Changing a nanobody against a YokE-like PH domain protein

The target was a YokE-like PH domain-containing protein from Candidatus Saccharibacteria.

Target sequence, possibly one domain of the protein: MEFRIEDLTGIGEYSEKEFLSKKGEHEGELFLAPNGKVFLVQRKNTIEVRTDKNLSRLLREQYESVMISRYFGNGGIEVVMSGQMSLDEIYDMARLSYNLSKELE

Starting nanobody, numbered sequentially rather than by an antibody scheme: EVQLVESGGGLVQAGGSLRLSCAASGFTFSDYAMYWYRQAPGKQRVVVASITLLGYSNYSNSVKGRFTISRDNAKNTVYLQMNSLKPEDTAVYYCARLKVGDDFEDYHWGQGTQVTVSS

Predicted complex (target, then binder):
């Protein structure tokens, strides 16, 4: 089972935009809340979501497959798909990230 | 106005148990992760446990296996069950919710509840 944005329930509207490297190579997709803030990055083998520094640290202590987010920094996590975090927990983290991101101005 | 009100602290002997409660209001409780922090005398406030929207919990290493965080969305309440208490668990315990801001480094805090563990 893999993460699919269309399976993410419990959030409102969002948009999608191609995420490219500085050289223009495709790196994945950015998913944006209606206010234009990114709440999820989907790469080939990882998902990144916004958290806060303390939740990020707790999750990285709990799971070997959870890292500092390349996109969000230590205020987020990057999760290796098919790692230790279950798909249900990944969807829960995505919902949290959406809720946090939509509250940003 | 976000309000968080902790209760259940007190004096307990080492090896004992306490259950803390935090009543939340002023926001859609089920949409947010909730946290317990603690602050020992002369120390910084540090995270103890967190619980996500669906109830996934995470713990600092110092309390893992002894403390259990839980939530009841119908009552807008988060709990901390503290077992096998040690003198080093003595602190003011705070319920927290992340405060939305530029860098997500601030929290809405309760007033705290004192836990004192005697040897």
């Amino acid at each position: 089972m893999e993460f699919r944005i269309e399976d993410l329930t419990g959030i409102g509207e969002y948009s999608e935009k191609e995420f490219l490297s500085k050289k223009g190579e495709h790196e994945g997709e950015l998913f944006l809340a209606p206010n234009g803030k990114v709440f999820l990055v989907q790469r080939k083998n990882t998902i990144e979501v916004r958290t806060d520094k303390n939740l990020s640290r707790l999750l990285r202590e709990q799971y070997e497959s959870v890292m500092i987010s390349r996109y969000f920094g230590n205020g987020g996590i990057e999760v290796v798909m098919s790692g230790q975090m279950s798909l249900d927990e990944i969807y829960d983290m995505a919902r949290l990230s959406y809720n946090l991101s939509k509250e940003l101005e | 106005e976000v309000q968080l009100v902790e209760s259940g602290g007190g004096l307990v002997q080492a090896g004992g148990s306490l259950r803390l409660s935090c009543a939340a209001s002023g926001f859609t409780f089920s949409d947010y992760a909730m946290y317990w922090y603690r602050q020992a005398p002369g120390k910084q406030r540090v995270v103890v446990a967190s619980i996500t929207l669906l109830g996934y919990s995470n713990y600092s290493n110092s309390v893992k296996g002894r403390f259990t965080i839980s939530r009841d969305n119908a009552k807008n309440t988060v709990y901390l069950q503290m077992n096998s208490l040690k003198p080093e668990d003595t602190a003011v315990y705070y319920c927290a919710r992340l405060k939305v801001g530029d860098d997500f480094e601030d929290y809405h805090w309760g007033q705290g509840t004192q836990v004192t563990v005697s040897s």

All structures and binding outcomes described here were predicted by computer, and none was measured.

The first mutant combined p.Asp31Thr, p.Tyr56Leu and p.Tyr107Phe, and it came out far behind the starting nanobody in the prediction. Originally, Asp31 in CDR1 made a backbone hydrogen bond to target Asn99, Tyr56 in CDR2 lay against target Asp88, Glu89 and Asp92, and Tyr107 in CDR3 hydrogen-bonded to target Asp52 and Asn54. Phenylalanine lacks the hydroxyl that probably made those last bonds, but the mutant could not be placed reliably on the target, and no single change could be blamed. The starting design remained the incumbent, the best so far and the parent of the next mutant.

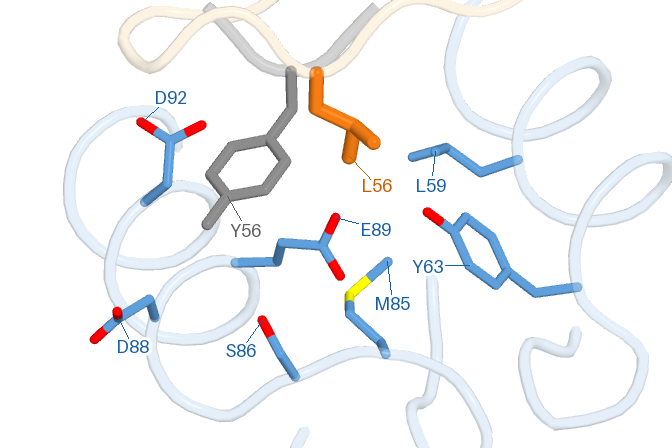
The p.Tyr56Leu change near target Asp88, Glu89 and Asp92, with the old side chain gray, the new one orange and target residues blue. Throughout, dashed lines are the polar contacts of just the one model drawn; the text follows the consensus of the predictions, so the two can differ.

A mutant carrying p.Asp31Thr, p.Leu54Arg and p.Phe104Tyr underperformed the incumbent in silico. Thr31 kept the backbone bond to target Asn99 but no longer packed against it. Arg54 in CDR2 preserved leucine's contacts with target Asp92 while bringing a positive charge close to target Arg95. In CDR3, Phe104 had touched target Arg50, Asp52, Leu100 and Leu104, whereas tyrosine retained only Asp52. The lost packing may have outweighed new hydrogen bonds from binder Tyr32 and Tyr56, though the changes could not be judged separately.

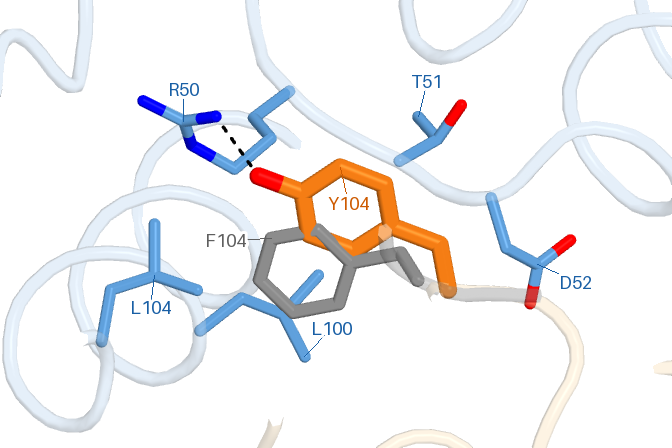
The p.Phe104Tyr change with target Arg50, Asp52, Leu100 and Leu104.

Pairing p.Tyr56Arg with p.Glu105Tyr put the design far behind in the prediction. Arginine might have seemed a natural partner for the acidic patch beside binder Tyr56, but it removed the ring resting there, while the CDR3 change gave up a salt bridge to target Lys53. With no dependable model of the complex, the new contacts stayed unknown.

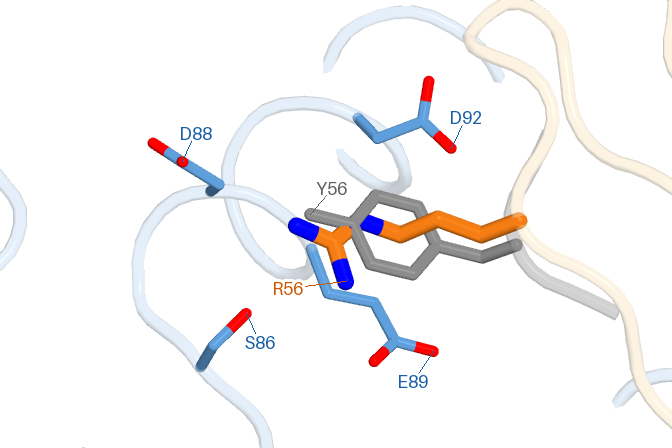
The p.Tyr56Arg change beside target Asp88, Glu89 and Asp92.

The CDR2 changes p.Ser50Tyr, p.Leu53Asp and p.Ser57Tyr together underperformed by a wide margin in silico. Both serines had only grazed the target, whereas Leu53 had rested on target Arg95 and Leu96. A carboxylate beside that target leucine could have been costly, as could two bulky rings, but the mutant's placement was too uncertain to tell.

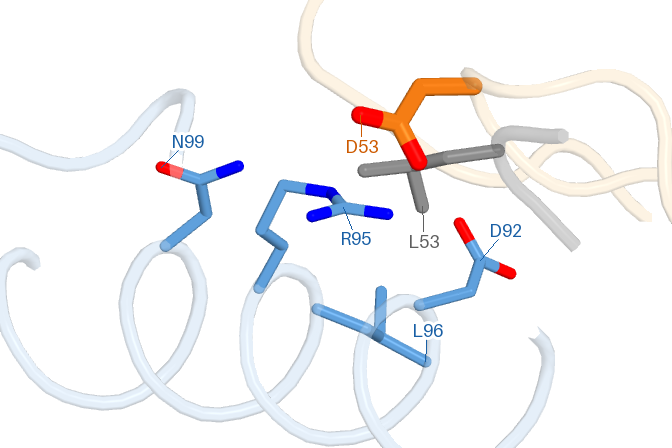
The p.Leu53Asp change with target Asp92, Arg95, Leu96 and Asn99.

On its own, p.Leu98His in CDR3 came out behind the incumbent in the prediction. Histidine touched target Asp52 and Leu100, just as leucine had. Elsewhere, binder Tyr37 gained packing on target Asn54, but binder Leu53 lost target Arg95 and binder Val100 lost target Leu104. The rigid, more polar ring may have shifted the fit of the surrounding loops.

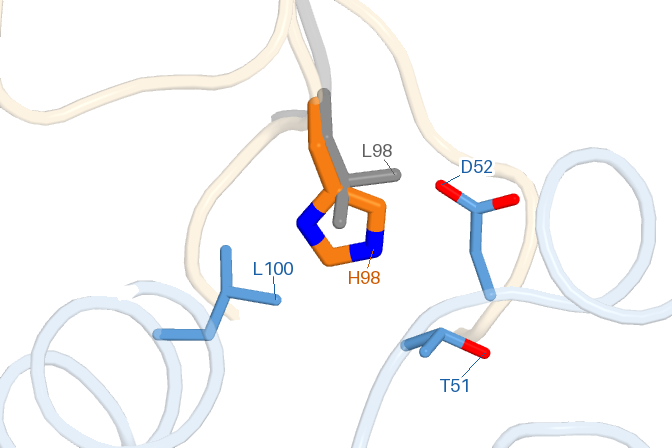
The p.Leu98His change beside target Thr51, Asp52 and Leu100.

With p.Asp31Leu, p.Thr52Arg and p.Glu105Tyr, the nanobody greatly underperformed in silico. The replaced residues had supplied, respectively, a backbone bond to target Asn99, a hydrogen bond from CDR2 to target Asp92 and a salt bridge to target Lys53. No trustworthy arrangement emerged to show what took their place, and the starting design stayed the incumbent.

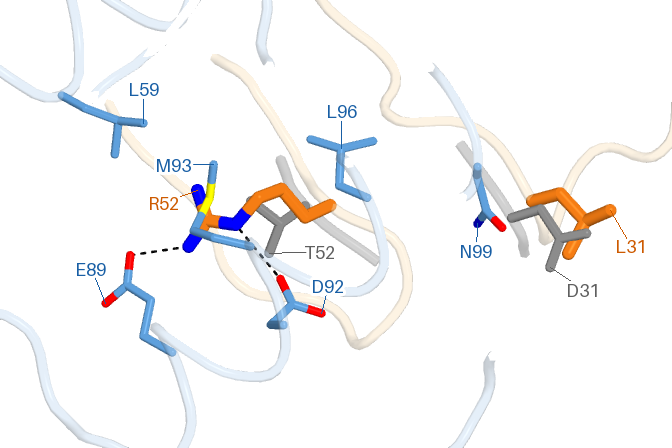
The p.Thr52Arg and p.Asp31Leu changes with target Glu89, Asp92, Met93 and Asn99.

Next, p.Thr52Leu and p.Leu98Ala were made together, and the mutant came out ahead in the prediction. Leu52 traded threonine's hydrogen bond to target Asp92 for packing against target Glu89, Asp92 and Met93, while neighboring binder Leu53 gained a backbone bond to that same aspartate. Ala98 still touched target Asp52 but no longer reached target Leu100. Leucine plausibly suited the nonpolar methionine, although the smaller residue at binder position 98 might also have helped. Both changes were carried forward.

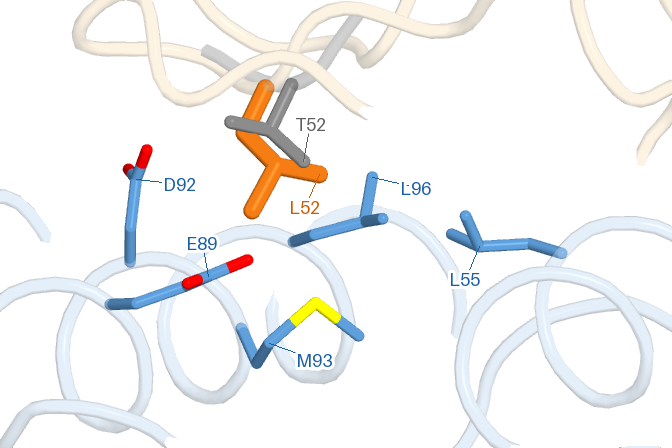
The p.Thr52Leu change among target Glu89, Asp92 and Met93.

Adding p.Tyr32Phe, p.Asn58Tyr and p.Val100Leu gave a mutant that outperformed the new incumbent in silico. In CDR2, Asn58 had contacted target Leu58 and hydrogen-bonded to target Gln62. Tyrosine spread across target Leu55, Leu58, Leu59, Gln62, Tyr63 and Glu89, making its hydrogen bond to Glu89 instead. A ring with a polar tip seemed well matched to this leucine-rich patch with an acidic edge. In CDR1, Phe32 kept tyrosine's contact with target Leu100 and added target Asn99 and Glu103. In CDR3, the new leucine touched target Arg50, Leu100 and Leu104, where valine had touched Glu103 and Leu104. All three changes entered the incumbent, sharing the credit.

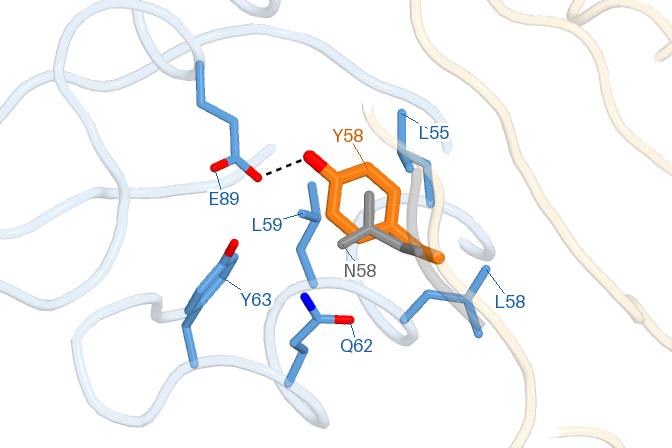
The p.Asn58Tyr change with target Leu55, Leu58, Leu59, Gln62, Tyr63 and Glu89.

The single change p.Asp31Arg fell far behind the incumbent in the prediction. Arginine kept the backbone bond and packing with target Asn99, but it placed a positive charge near target Lys102. Binder Phe32 lost its contacts with target Asn99 and Glu103, and binder Arg97 lost a salt bridge to that glutamate. Repulsion probably unsettled this region more than some added CDR3 packing could offset.

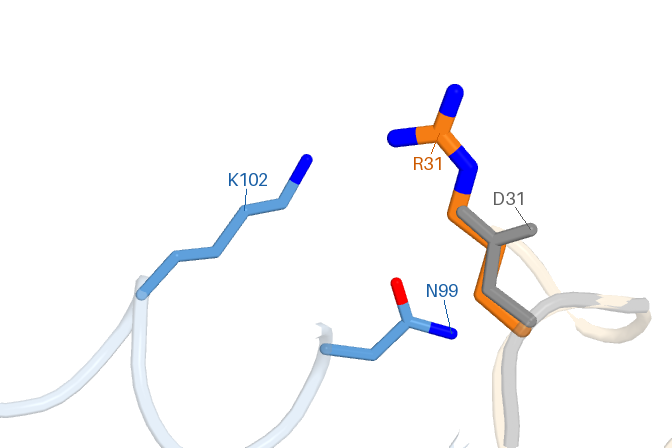
The p.Asp31Arg change beside target Asn99 and Lys102.

Another mutant carried only p.Leu53Ile and underperformed heavily in silico. Isoleucine still lay against target Arg95 and Leu96, but the backbone hydrogen bond to target Asp92 disappeared. Isoleucine branches closer to the main chain than leucine does, which may have disturbed the loop geometry needed for that bond despite their equal size.

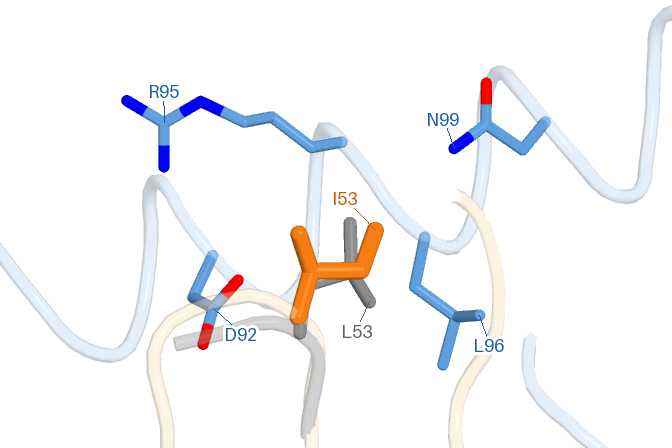
The p.Leu53Ile change with target Asp92, Arg95 and Leu96.

Introducing p.Tyr58Lys left the design far behind in the prediction. Lysine replaced the hydrogen bond to target Glu89 with a salt bridge and still reached target Leu58, Leu59, Gln62 and Tyr63, but it lost target Leu55. A charge pair apparently could not substitute for a broad ring covering the leucines.

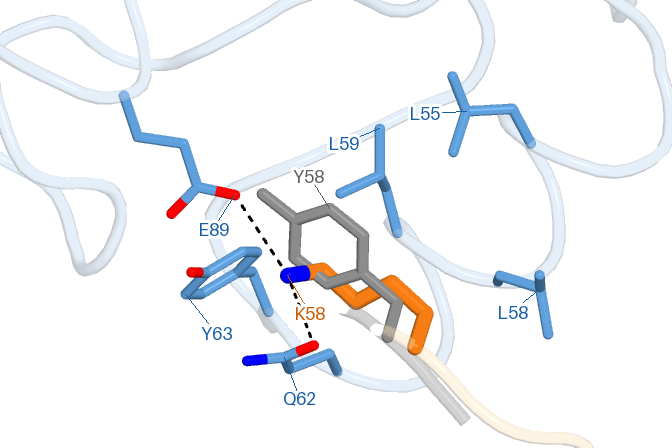
The p.Tyr58Lys change among target Leu55, Leu58, Leu59 and Glu89.

The p.Leu52Arg mutant underperformed the incumbent by a large margin in silico. Where leucine had packed against target Asp92 and Met93, arginine touched target Leu55 and Met93 and formed a salt bridge with target Glu89. Binder Tyr37 also lost packing on target Asn54, and binder Leu100 lost target Leu104. Fitting a long, charged side chain among nonpolar residues probably cost more than the salt bridge returned.

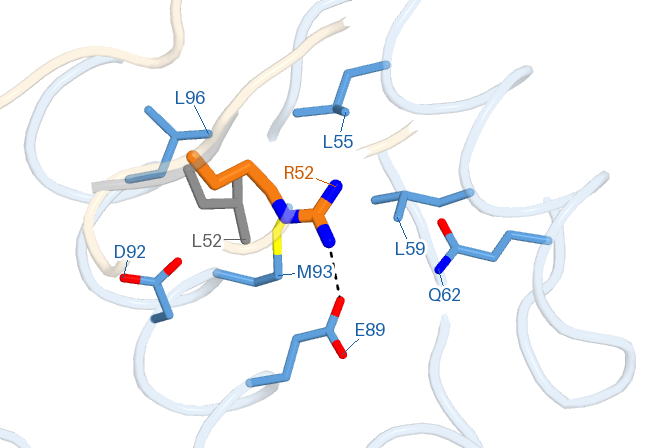
The p.Leu52Arg change with target Leu55, Glu89, Asp92 and Met93.

Tried alone, p.Leu54Arg came out ahead of the incumbent in the prediction. Arginine retained leucine's backbone bond and packing with target Asp92, added a salt bridge to it, and lay against target Arg95 despite their like charges. Farther away, binder Asp102 gained a salt bridge to target Lys37, and binder Leu100 exchanged target Leu104 for target Asp52. Here the charge pair supplemented the existing contacts, which may explain the benefit. The same change had been part of the second mutant, in a different background and without that bridge to Asp92, so a losing combination had not ruled out its parts. Arg54 joined the incumbent.

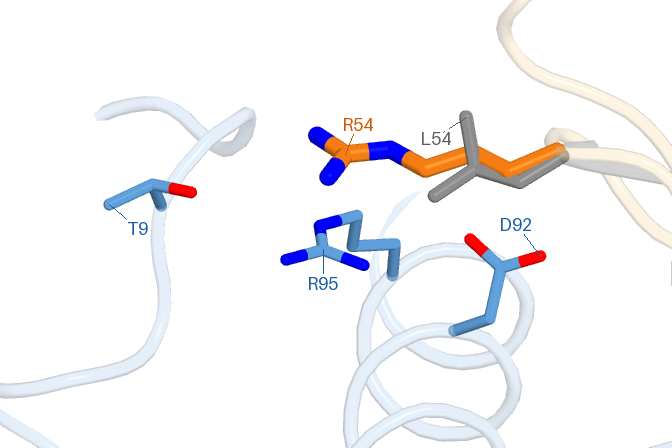
The p.Leu54Arg change beside target Thr9, Asp92 and Arg95.

On this background, p.Asp31Phe underperformed in silico. Phenylalanine preserved both the backbone bond and the packing with target Asn99, so the local contacts did not explain the result. The salt bridge from binder Asp102 to target Lys37 was lost, and removing a negative charge near target Lys102 may also have mattered.

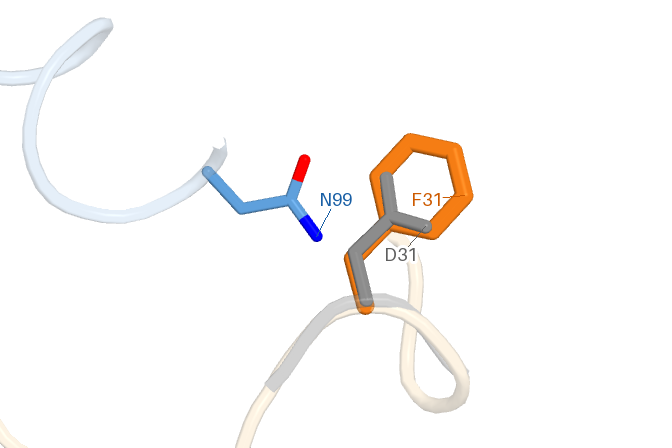
The p.Asp31Phe change next to target Asn99.

Two CDR1 changes, p.Asp31Ser and p.Tyr35Lys, together came out behind in the prediction. Serine maintained the contacts with target Asn99. Lys35 turned tyrosine's hydrogen bond to target Asp52 into a salt bridge and still touched target Leu55, while binder Leu100 lost its contact with that aspartate. The cost could have come from losing the ring, the negative charge or both.

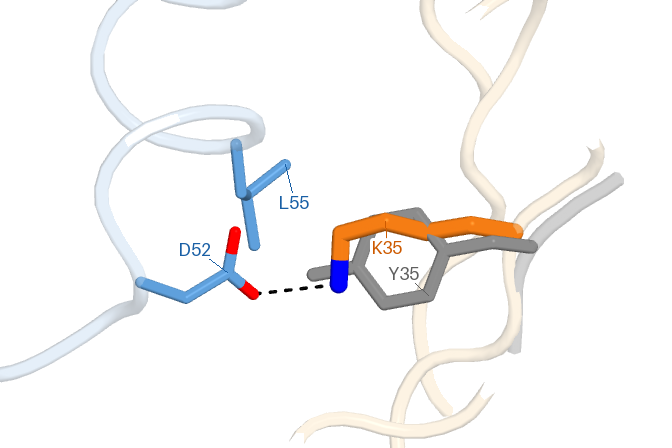
The p.Tyr35Lys change with target Asp52 and Leu55.

A mutant combining p.Phe32Gly and p.Tyr107Trp underperformed the incumbent in silico. Phe32 had covered target Asn99, Leu100 and Glu103, whereas glycine merely brushed target Leu96. Trp107 packed against target Asp52 and Asn54 without tyrosine's hydrogen bonds to them, and binder Arg97 lost its salt bridge to target Glu103. Either change could have accounted for the decline, and neither was kept.

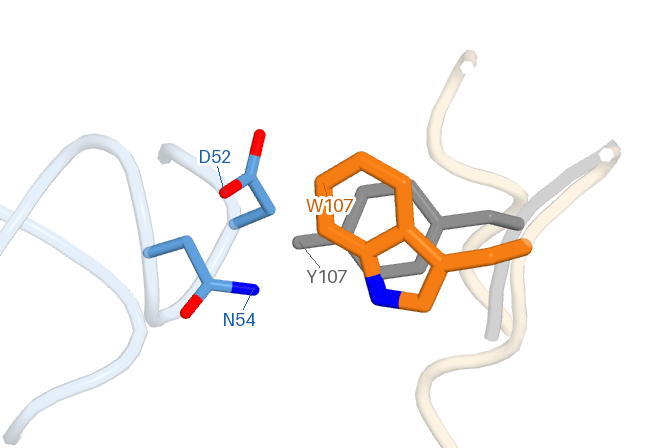
The p.Tyr107Trp change beside target Asp52 and Asn54.

The best design overall carried p.Tyr32Phe, p.Thr52Leu, p.Leu54Arg, p.Asn58Tyr, p.Leu98Ala and p.Val100Leu. It came out far ahead of the starting nanobody in the prediction, with a confidently modelled interface.

Its sequence was: EVQLVESGGGLVQAGGSLRLSCAASGFTFSDFAMYWYRQAPGKQRVVVASILLRGYSYYSNSVKGRFTISRDNAKNTVYLQMNSLKPEDTAVYYCARAKLGDDFEDYHWGQGTQVTVSS

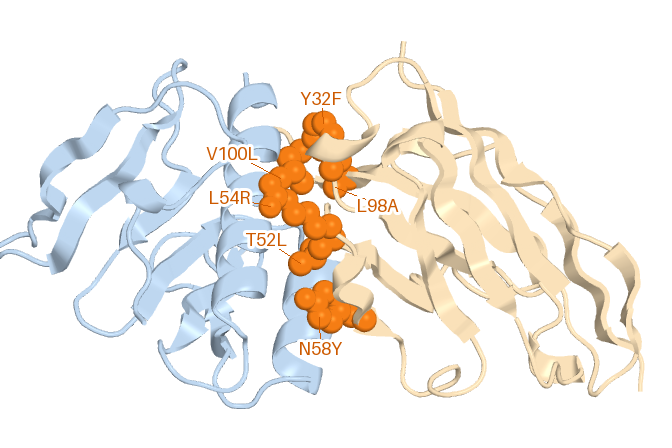
The whole final complex, with the target pale blue, the binder pale orange and side chains that differ from the start as orange spheres.

The predictions favored a CDR2 that combined nonpolar packing with bonds to the target's acidic residues. That meant leucine at binder position 52 against target Met93, leucine at 53 against target Leu96 with its backbone bonded to target Asp92, arginine at 54 paired with the same aspartate, and tyrosine at 58 spanning target Leu55, Leu58 and Leu59 to reach Glu89. In CDR1, they favored aspartate at 31, near target Asn99 and Lys102.

Other preferences rested on combined changes and were less certain: a ring at binder position 32, alanine at 98, leucine at 100, glutamate at 105 beside target Lys53, and tyrosine at 56 on the acidic patch. Binder Tyr35 and Tyr107, along with the untested framework Tyr37, supplied hydrogen bonds around target Asp52 and Asn54, while binder Arg97 and Asp102, also untested, formed salt bridges to target Glu103 and Lys37.

The predictions disfavored positive charge at binder positions 31, 52 and 58, branching next to the backbone at 53, and histidine at 98. A new salt bridge accompanied better predicted binding at position 54, where the residue kept its existing contacts, but not where it displaced the leucine or tyrosines covering the target's nonpolar surface.